# A minibinder against uracil-DNA glycosylase: design review

The target was uracil-DNA glycosylase, or possibly a single domain of it. Its binding site combined exposed aromatic and aliphatic side chains, nearby acidic residues and the C-terminal tail. All structures and binding changes described here were predicted by a computational model, not observed in experiments.

Target sequence: MVCKWYELCPIKKFTDEGLLESRWVEEYCKKKDGYKRCERYRLEEKGVYHSDYMLPDGKIDENLKISAGRGI

Starting binder, 85 residues: NEEELSEKQKRFIKRIYRILERLQEEFRRSEFQSEEDEEIYEKISYLKRQVKFVLKSNSSKEALKRVIKFLKTNKKLYRLIIKAQ

Predicted starting complex, target first:
């Protein structure tokens, strides 16, 4: 099963825009049961706030935050 | 199964989504002067995703409860939403 949040997730958006490597989507979002290892998925299921720039491994990507700018 | 949202609840969530779109655009056009402004902008983006998920999935009252809980813990954002109605 693939991640039910995929179509709405910032990880997809940034990948589509070319701001983020495709490996995150491939390894977590679209890989069968990959979402079970995704920190974003765990927090979404609990309704816990998390940054749009937090990667599936739970780390905030400062370069992504800079590249996306204030007007995202 | 799961208890589906009433038509009144669906209309409420749809209204919140529209308000969040307007607030997001307003913040995008403004110059951020503080980390607080930037934090609110990020929370608008987060809440908009939660609300859209509720609308898209035709979700249970459980998903609605999570949206309400977020508003209760983010009162400044909630007040902005109320003023924007």
């Amino acid at each position: 099963m693939v991640c039910k949040w995929y179509e709405l997730c910032p990880i997809k958006k940034f990948t589509d825009e070319g701001l983020l490597e495709s490996r995150w989507v491939e390894e977590y979002c679209k890989k069968k049961d990959g979402y079970k290892r995704c920190e974003r998925y765990r927090l979404e299921e609990k309704g816990v706030y998390h940054s749009d720039y937090m990667l599936p491994d739970g780390k905030i990507d400062e370069n992504l935050k800079i590249s996306a700018g204030r007007g995202i | 199964n799961e208890e589906e949202l009433s038509e009144k609840q669906k209309r409420f969530i749809k209204r919140i989504y529209r308000i969040l779109e307007r607030l997001q655009e307003e913040f995008r056009r403004s110059e951020f002067q503080s980390e607080e402004d930037e934090e609110i902008y990020e929370k608008i983006s987060y809440l908009k995703r939660q609300v859209k998920f509720v609308l898209k999935s035709n979700s249970s009252k459980e998903a609605l409860k999570r949206v309400i809980k977020f508003l209760k813990t983010n009162k400044k954002l909630y007040r902005l939403i109320i003023k924007a109605q």

The binder's second helix supplied most of the starting interface, facing target W5 and L8, the acids E44 and D52, and the loop around Y49. Each variant was made from, and compared with, the best design so far, called the reference.

## Helix 2 and its flanks

Y41A+F53Y ranked about level with the starting design, which remained the reference. In helix 2, alanine gave up the hydrogen bond from binder Y41 to the target's I72 backbone, while tyrosine at 53 still lay against target W5 and L8 but left K4. That bond appeared dispensable, although new contacts from binder E42 and R66 may have compensated.

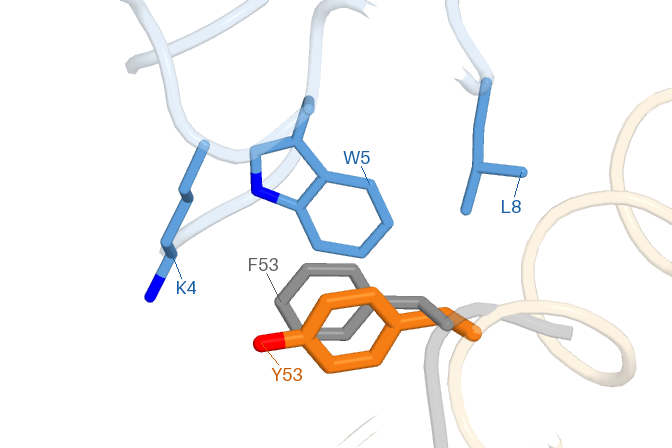
F53Y beside target K4, W5 and L8, with the old side chain gray, the new one orange and target residues blue. These views use one predicted model apiece and draw its polar contacts as dashes; some don't hold up in repeat predictions, and the text doesn't count them.

Y41R+Y46H brought a large predicted loss. Binder Y46 had hydrogen-bonded to the target's V48 backbone and rested on Y49 and H50; histidine retained only Y49. Arginine at 41 lost the bond to target I72 and merely grazed G69. Since alanine had been tolerated there, the smaller ring at 46 was a plausible cause, though the added charge could also have mattered.

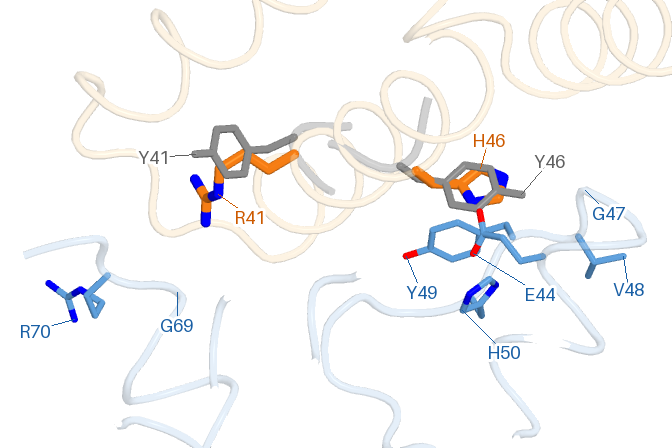
Y46H and Y41R with target V48, Y49, H50 and G69.

F32K+V67F ranked far lower. Lysine in the binder's loop abandoned the phenylalanine's contact with target R70, and hydrogen bonds from binder S45 and Y46 also disappeared. Position 67 in helix 3 had no stable target contact with either side chain, so any effect of its extra bulk was presumably indirect.

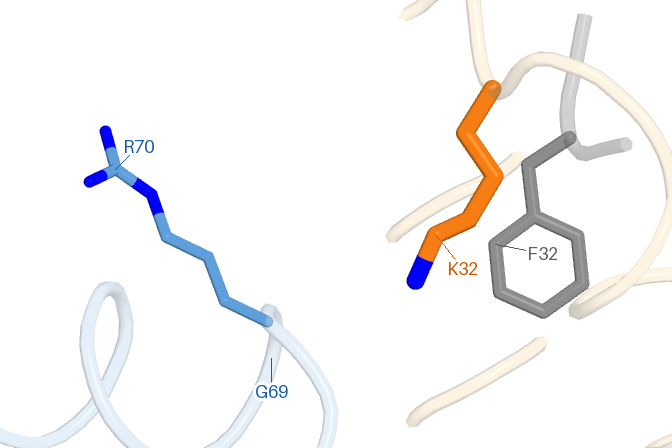
F32K near target G69 and R70.

For E31Y+F70L, the predicted loss was large. Binder E31, in the loop, had only brushed target R70, whereas binder F70 in helix 3 had packed against target Y49. The variant could not be placed reliably, leaving the loss of aromatic packing as an unconfirmed explanation.

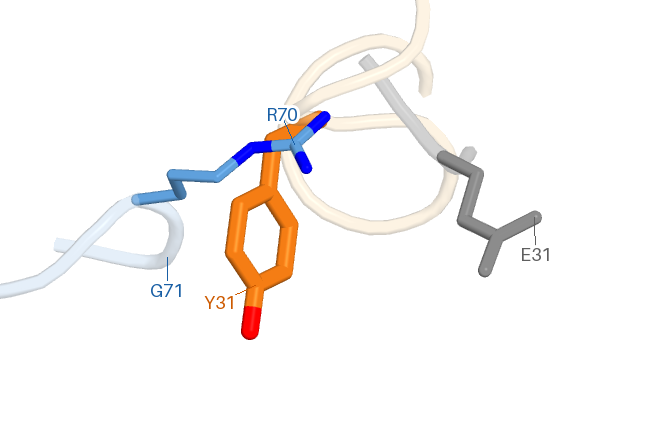
E31Y, overlaid on the reference pose, near target R70 and G71.

## The middle of helix 2 and the acidic patch

Y46V+R49F ranked far below the reference and yielded no dependable binding geometry. Binder R49 had formed salt bridges with target E44 and D52 while lying against L8 and P10. Phenylalanine could not supply that charge pairing, and valine at 46 removed a ring from beside the target loop. Either change might have been costly.

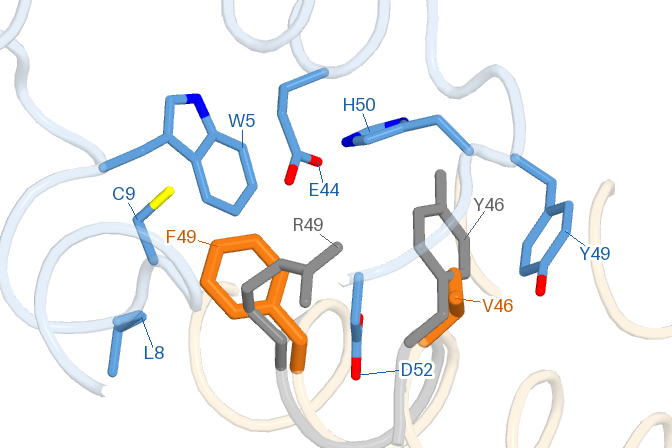
R49F and Y46V, overlaid on the reference pose, with target L8, E44, Y49, H50 and D52.

Y41L+Q50M produced a large predicted loss, with the binder's placement uncertain. Binder Q50 had touched target W5 and hydrogen-bonded to E44. Methionine offered similar reach without a hydrogen-bond donor, and leucine at 41 likewise lacked the group that had bonded to the target's tail.

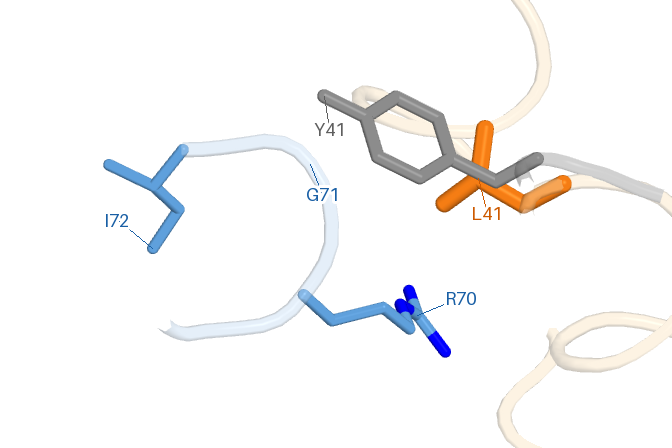
Y41L beside target R70, G71 and I72.

With E38Y+Q50Y, the design ranked much lower. Binder E38 had made only marginal contact with target K65, while Q50 had occupied a spot by target W5 and E44 that may have been too tight for tyrosine. No trustworthy complex emerged to check this.

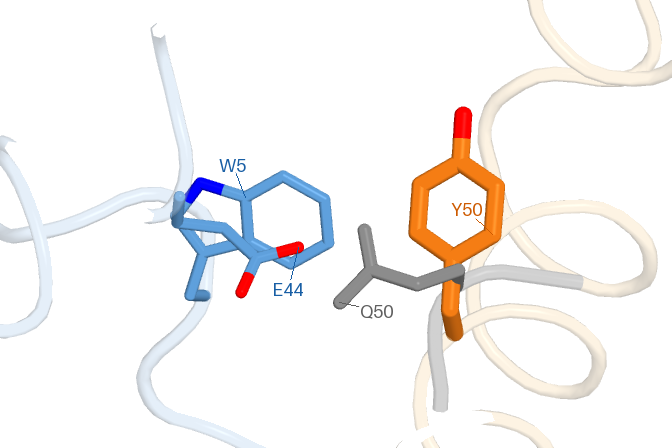
Q50Y with target W5 and E44.

S45T+Y46V gave a large predicted loss. Threonine retained a hydroxyl but not the serine's hydrogen bond to target D52. Valine reached target Y49 alone, losing H50 and the bond to V48. Both new residues were also beta-branched, a shape generally unfavorable in helices.

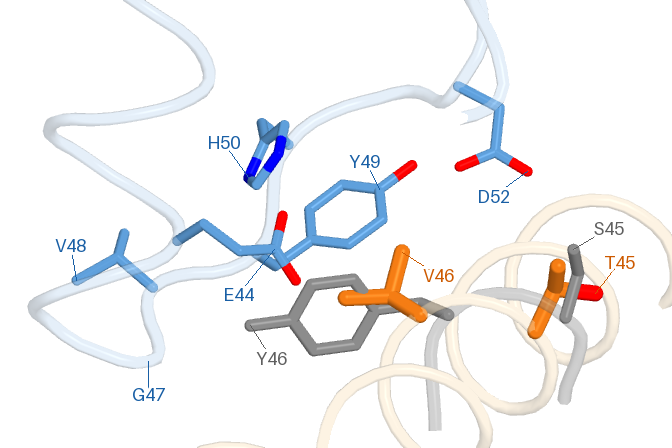
Y46V and S45T with target V48, Y49, H50 and D52.

Y46F+R49E fell far down the ranking, and its binding mode was unresolved. Position 46 kept its ring without the hydroxyl, while position 49 reversed its charge beside target E44 and D52. Repulsion from those acids was a reasonable inference, even though the change removed a like-charge pairing with target R40.

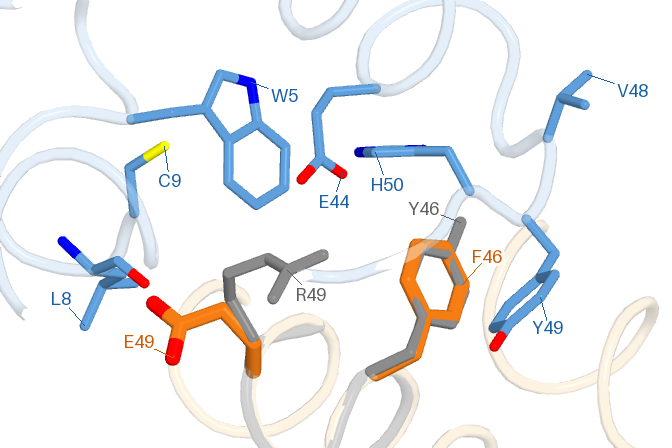
R49E and Y46F, overlaid on the reference pose, with target L8, E44, Y49 and H50.

## Around target Y49, W5 and L8

K43M+F53Q led to a large predicted loss and no well-defined complex. In helix 2, K43 had leaned on target Y49, and F53 had covered target K4, W5 and L8. A polar amide probably suited the latter surface poorly, but its effect could not be separated from that of replacing the lysine.

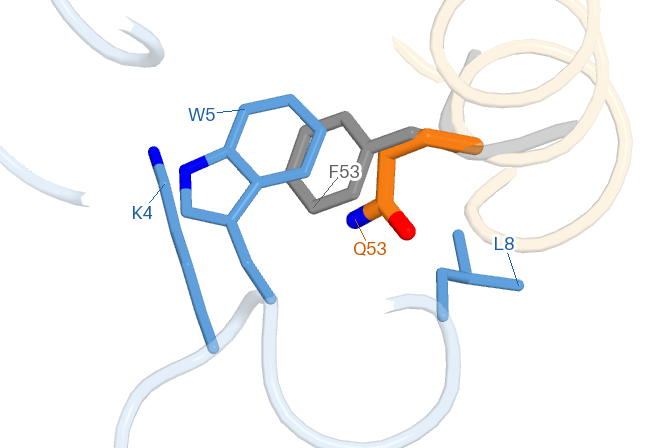
F53Q beside target K4, W5 and L8.

E31Q+F70Y ranked far lower. Tyrosine at binder position 70 scarcely reached target Y49, and glutamine at 31 lost an already faint contact with target R70. Hydrogen bonds from binder Y41 and R66 to the target backbone went too. Together with the earlier leucine variant, this suggested a preference for phenylalanine at 70, although both variants also changed E31.

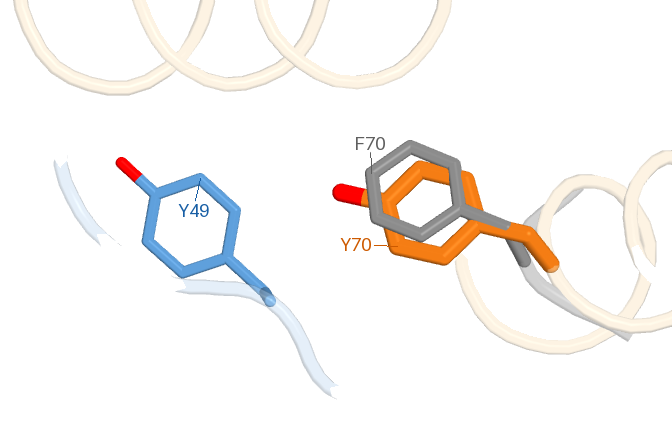
F70Y next to target Y49.

The result for E42V+R49Q was a large predicted loss. The binder adopted a different pose, in which Q49 lay against target Y49 and H50 and bonded to the H50 backbone, in place of the arginine's salt bridges. Valine at 42 lost the glutamate's glancing contacts. The shift was consistent with R49 helping to position the helix.

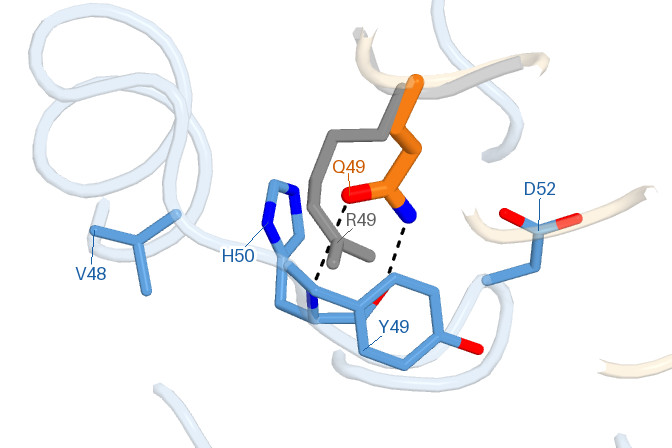
R49Q, with the reference binder overlaid on the new pose, near target V48, Y49, H50 and D52.

Y46D+K52R ranked much lower, with no credible placement on the target. Aspartate replaced the ring at 46 with a short acid, probably a poor partner for target Y49 and H50. Arginine preserved the charge of binder K52, but whether it kept that residue's contact with target L8 was unknown.

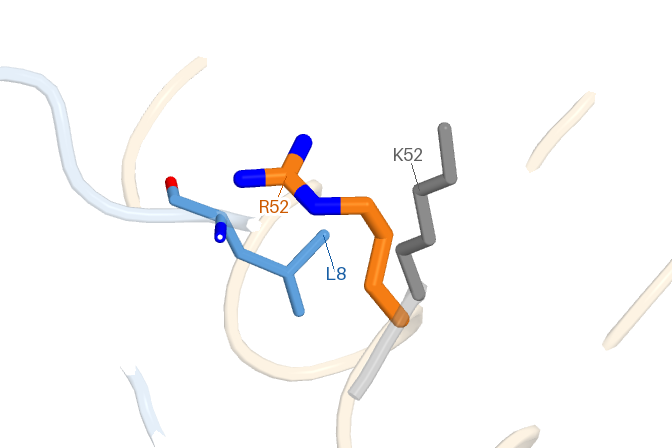
K52R, overlaid on the reference pose, beside target L8.

K52E+F53L showed a large predicted loss. Both original binder residues had rested on target L8, and the shorter glutamate and branched leucine may have covered that patch less well. Charge reversal was another possible cause; the modelled complex was too uncertain to distinguish them.

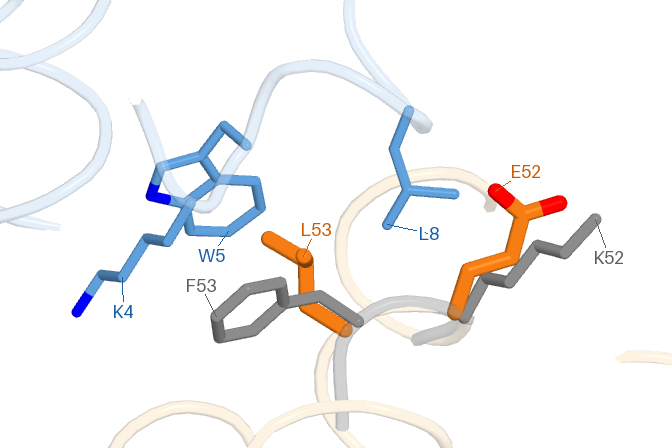
F53L and K52E, overlaid on the reference pose, with target K4, W5 and L8.

Q33L+F53M delivered a predicted gain and became the reference. In the binder's loop, leucine packed against target R70 where glutamine had made no lasting contact, while binder F32 left that residue. Methionine retained target W5 and L8, though not K4, and binder Y46 gained packing with target V48. The new loop contact or the flexible hydrophobic chain at 53 could each have helped.

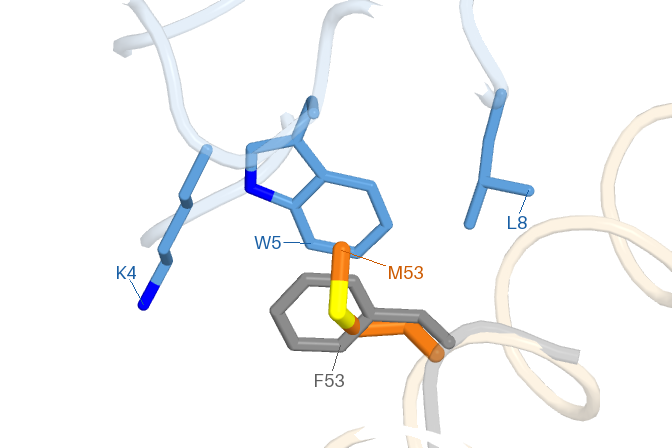
F53M beside target K4, W5 and L8.

R18K+Y46F ranked higher than this new reference, and both changes were carried forward. Position 18 in helix 1 had no stable target contact before or after. Binder Y46 had by now been bonding to the target's G47 backbone; phenylalanine lost that bond but packed along G47, V48, Y49 and H50. Binder E42 gained a hydrogen bond to target Y49, and binder Q50 gained one to the E44 backbone while leaving W5.

The ring at 46 thus seemed more important than its hydroxyl, although R18K may have contributed to the gain. In hindsight, R49E was the likelier source of the loss in Y46F+R49E.

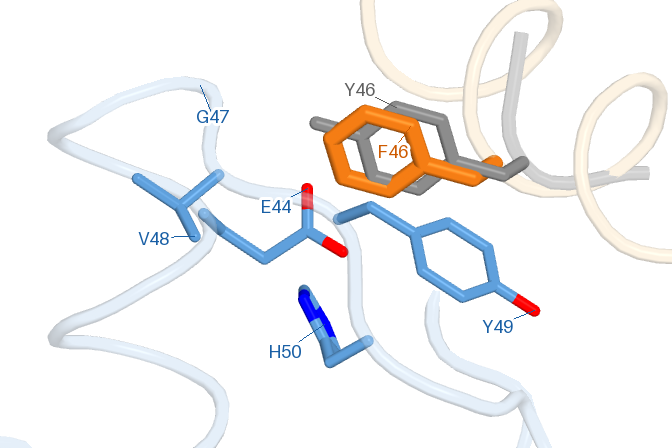
Y46F with target E44, G47, V48, Y49 and H50.

## Target D52 and the C-terminal tail

S45N+K56Y ranked lower and was not kept. Asparagine preserved the hydrogen bond to target D52, and tyrosine lost only the lysine's faint contact with target E7. Farther away, target R70 gained a salt bridge with binder E38 and lost a bond to the binder's F27 backbone. These contacts did not clearly explain the result.

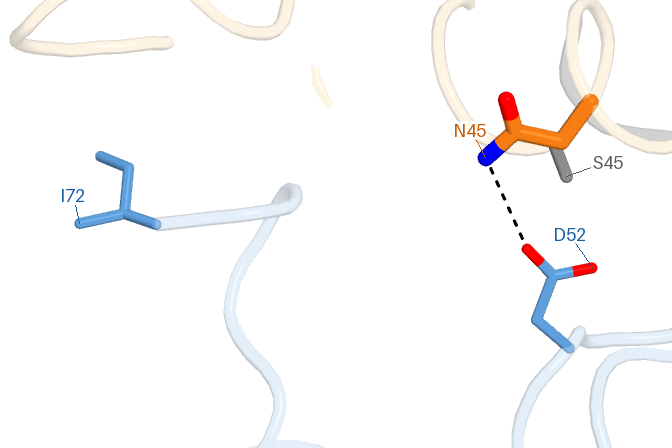
S45N with target D52 and I72.

R28E+F32P left the ranking essentially unchanged, so the reference stood. Binder R28 in helix 1 had bonded to the backbone of target R70 and I72. Those bonds vanished, as did others from binder Q24, F27 and S30, and proline only skimmed the tail. However, target R70 gained a salt bridge with binder E31 and a backbone bond with L33, suggesting that the tail could be held in more than one way.

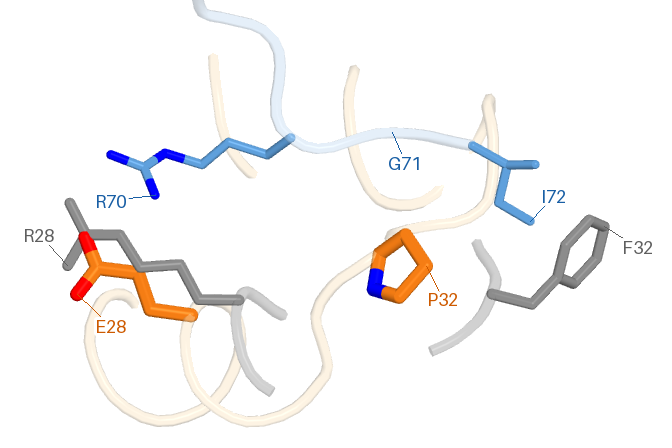
R28E and F32P with target R70, G71 and I72.

## The whole interface

The best design overall carried R18K+Q33L+Y46F+F53M and ranked far higher than the start.

Final binder: NEEELSEKQKRFIKRIYKILERLQEEFRRSEFLSEEDEEIYEKISFLKRQVKMVLKSNSSKEALKRVIKFLKTNKKLYRLIIKAQ

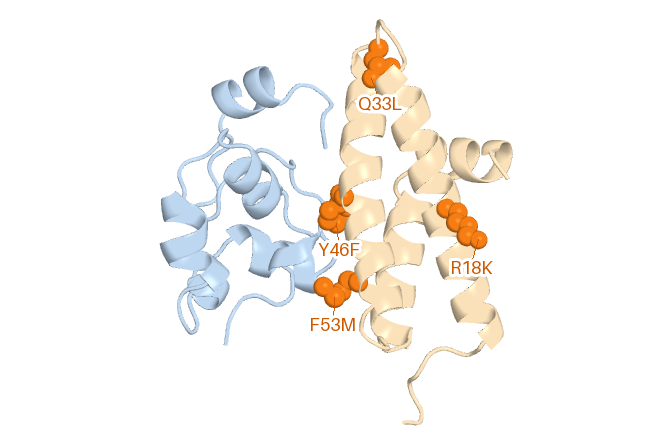
The final complex, with the target pale blue, the binder pale orange and side chains that differ from the start as orange spheres.

The predictions favored an interface centered on binder helix 2. Its polar part paired R49 with target E44 and D52, supported by hydrogen bonds from binder Q50 to E44 and S45 to D52. Nonpolar packing surrounded it: binder F46 on the target's G47–H50 loop, M53 on target K4, W5 and L8, K52 on target L8, and K43 with helix 3's F70 on target Y49. At the target's tail, binder L33 packed against R70, while the surrounding hydrogen bonds appeared more interchangeable.

Because changes always came in pairs, preferences at single positions remained inferences. With that limit, the predictions argued against small or charged residues at binder position 46, replacing the arginine at 49 or the glutamine at 50, enlarging S45, and substituting F70. They favored phenylalanine at 46 and methionine at 53, where an aromatic ring was also tolerated, alongside an intact set of bonds to the target's E44 and D52.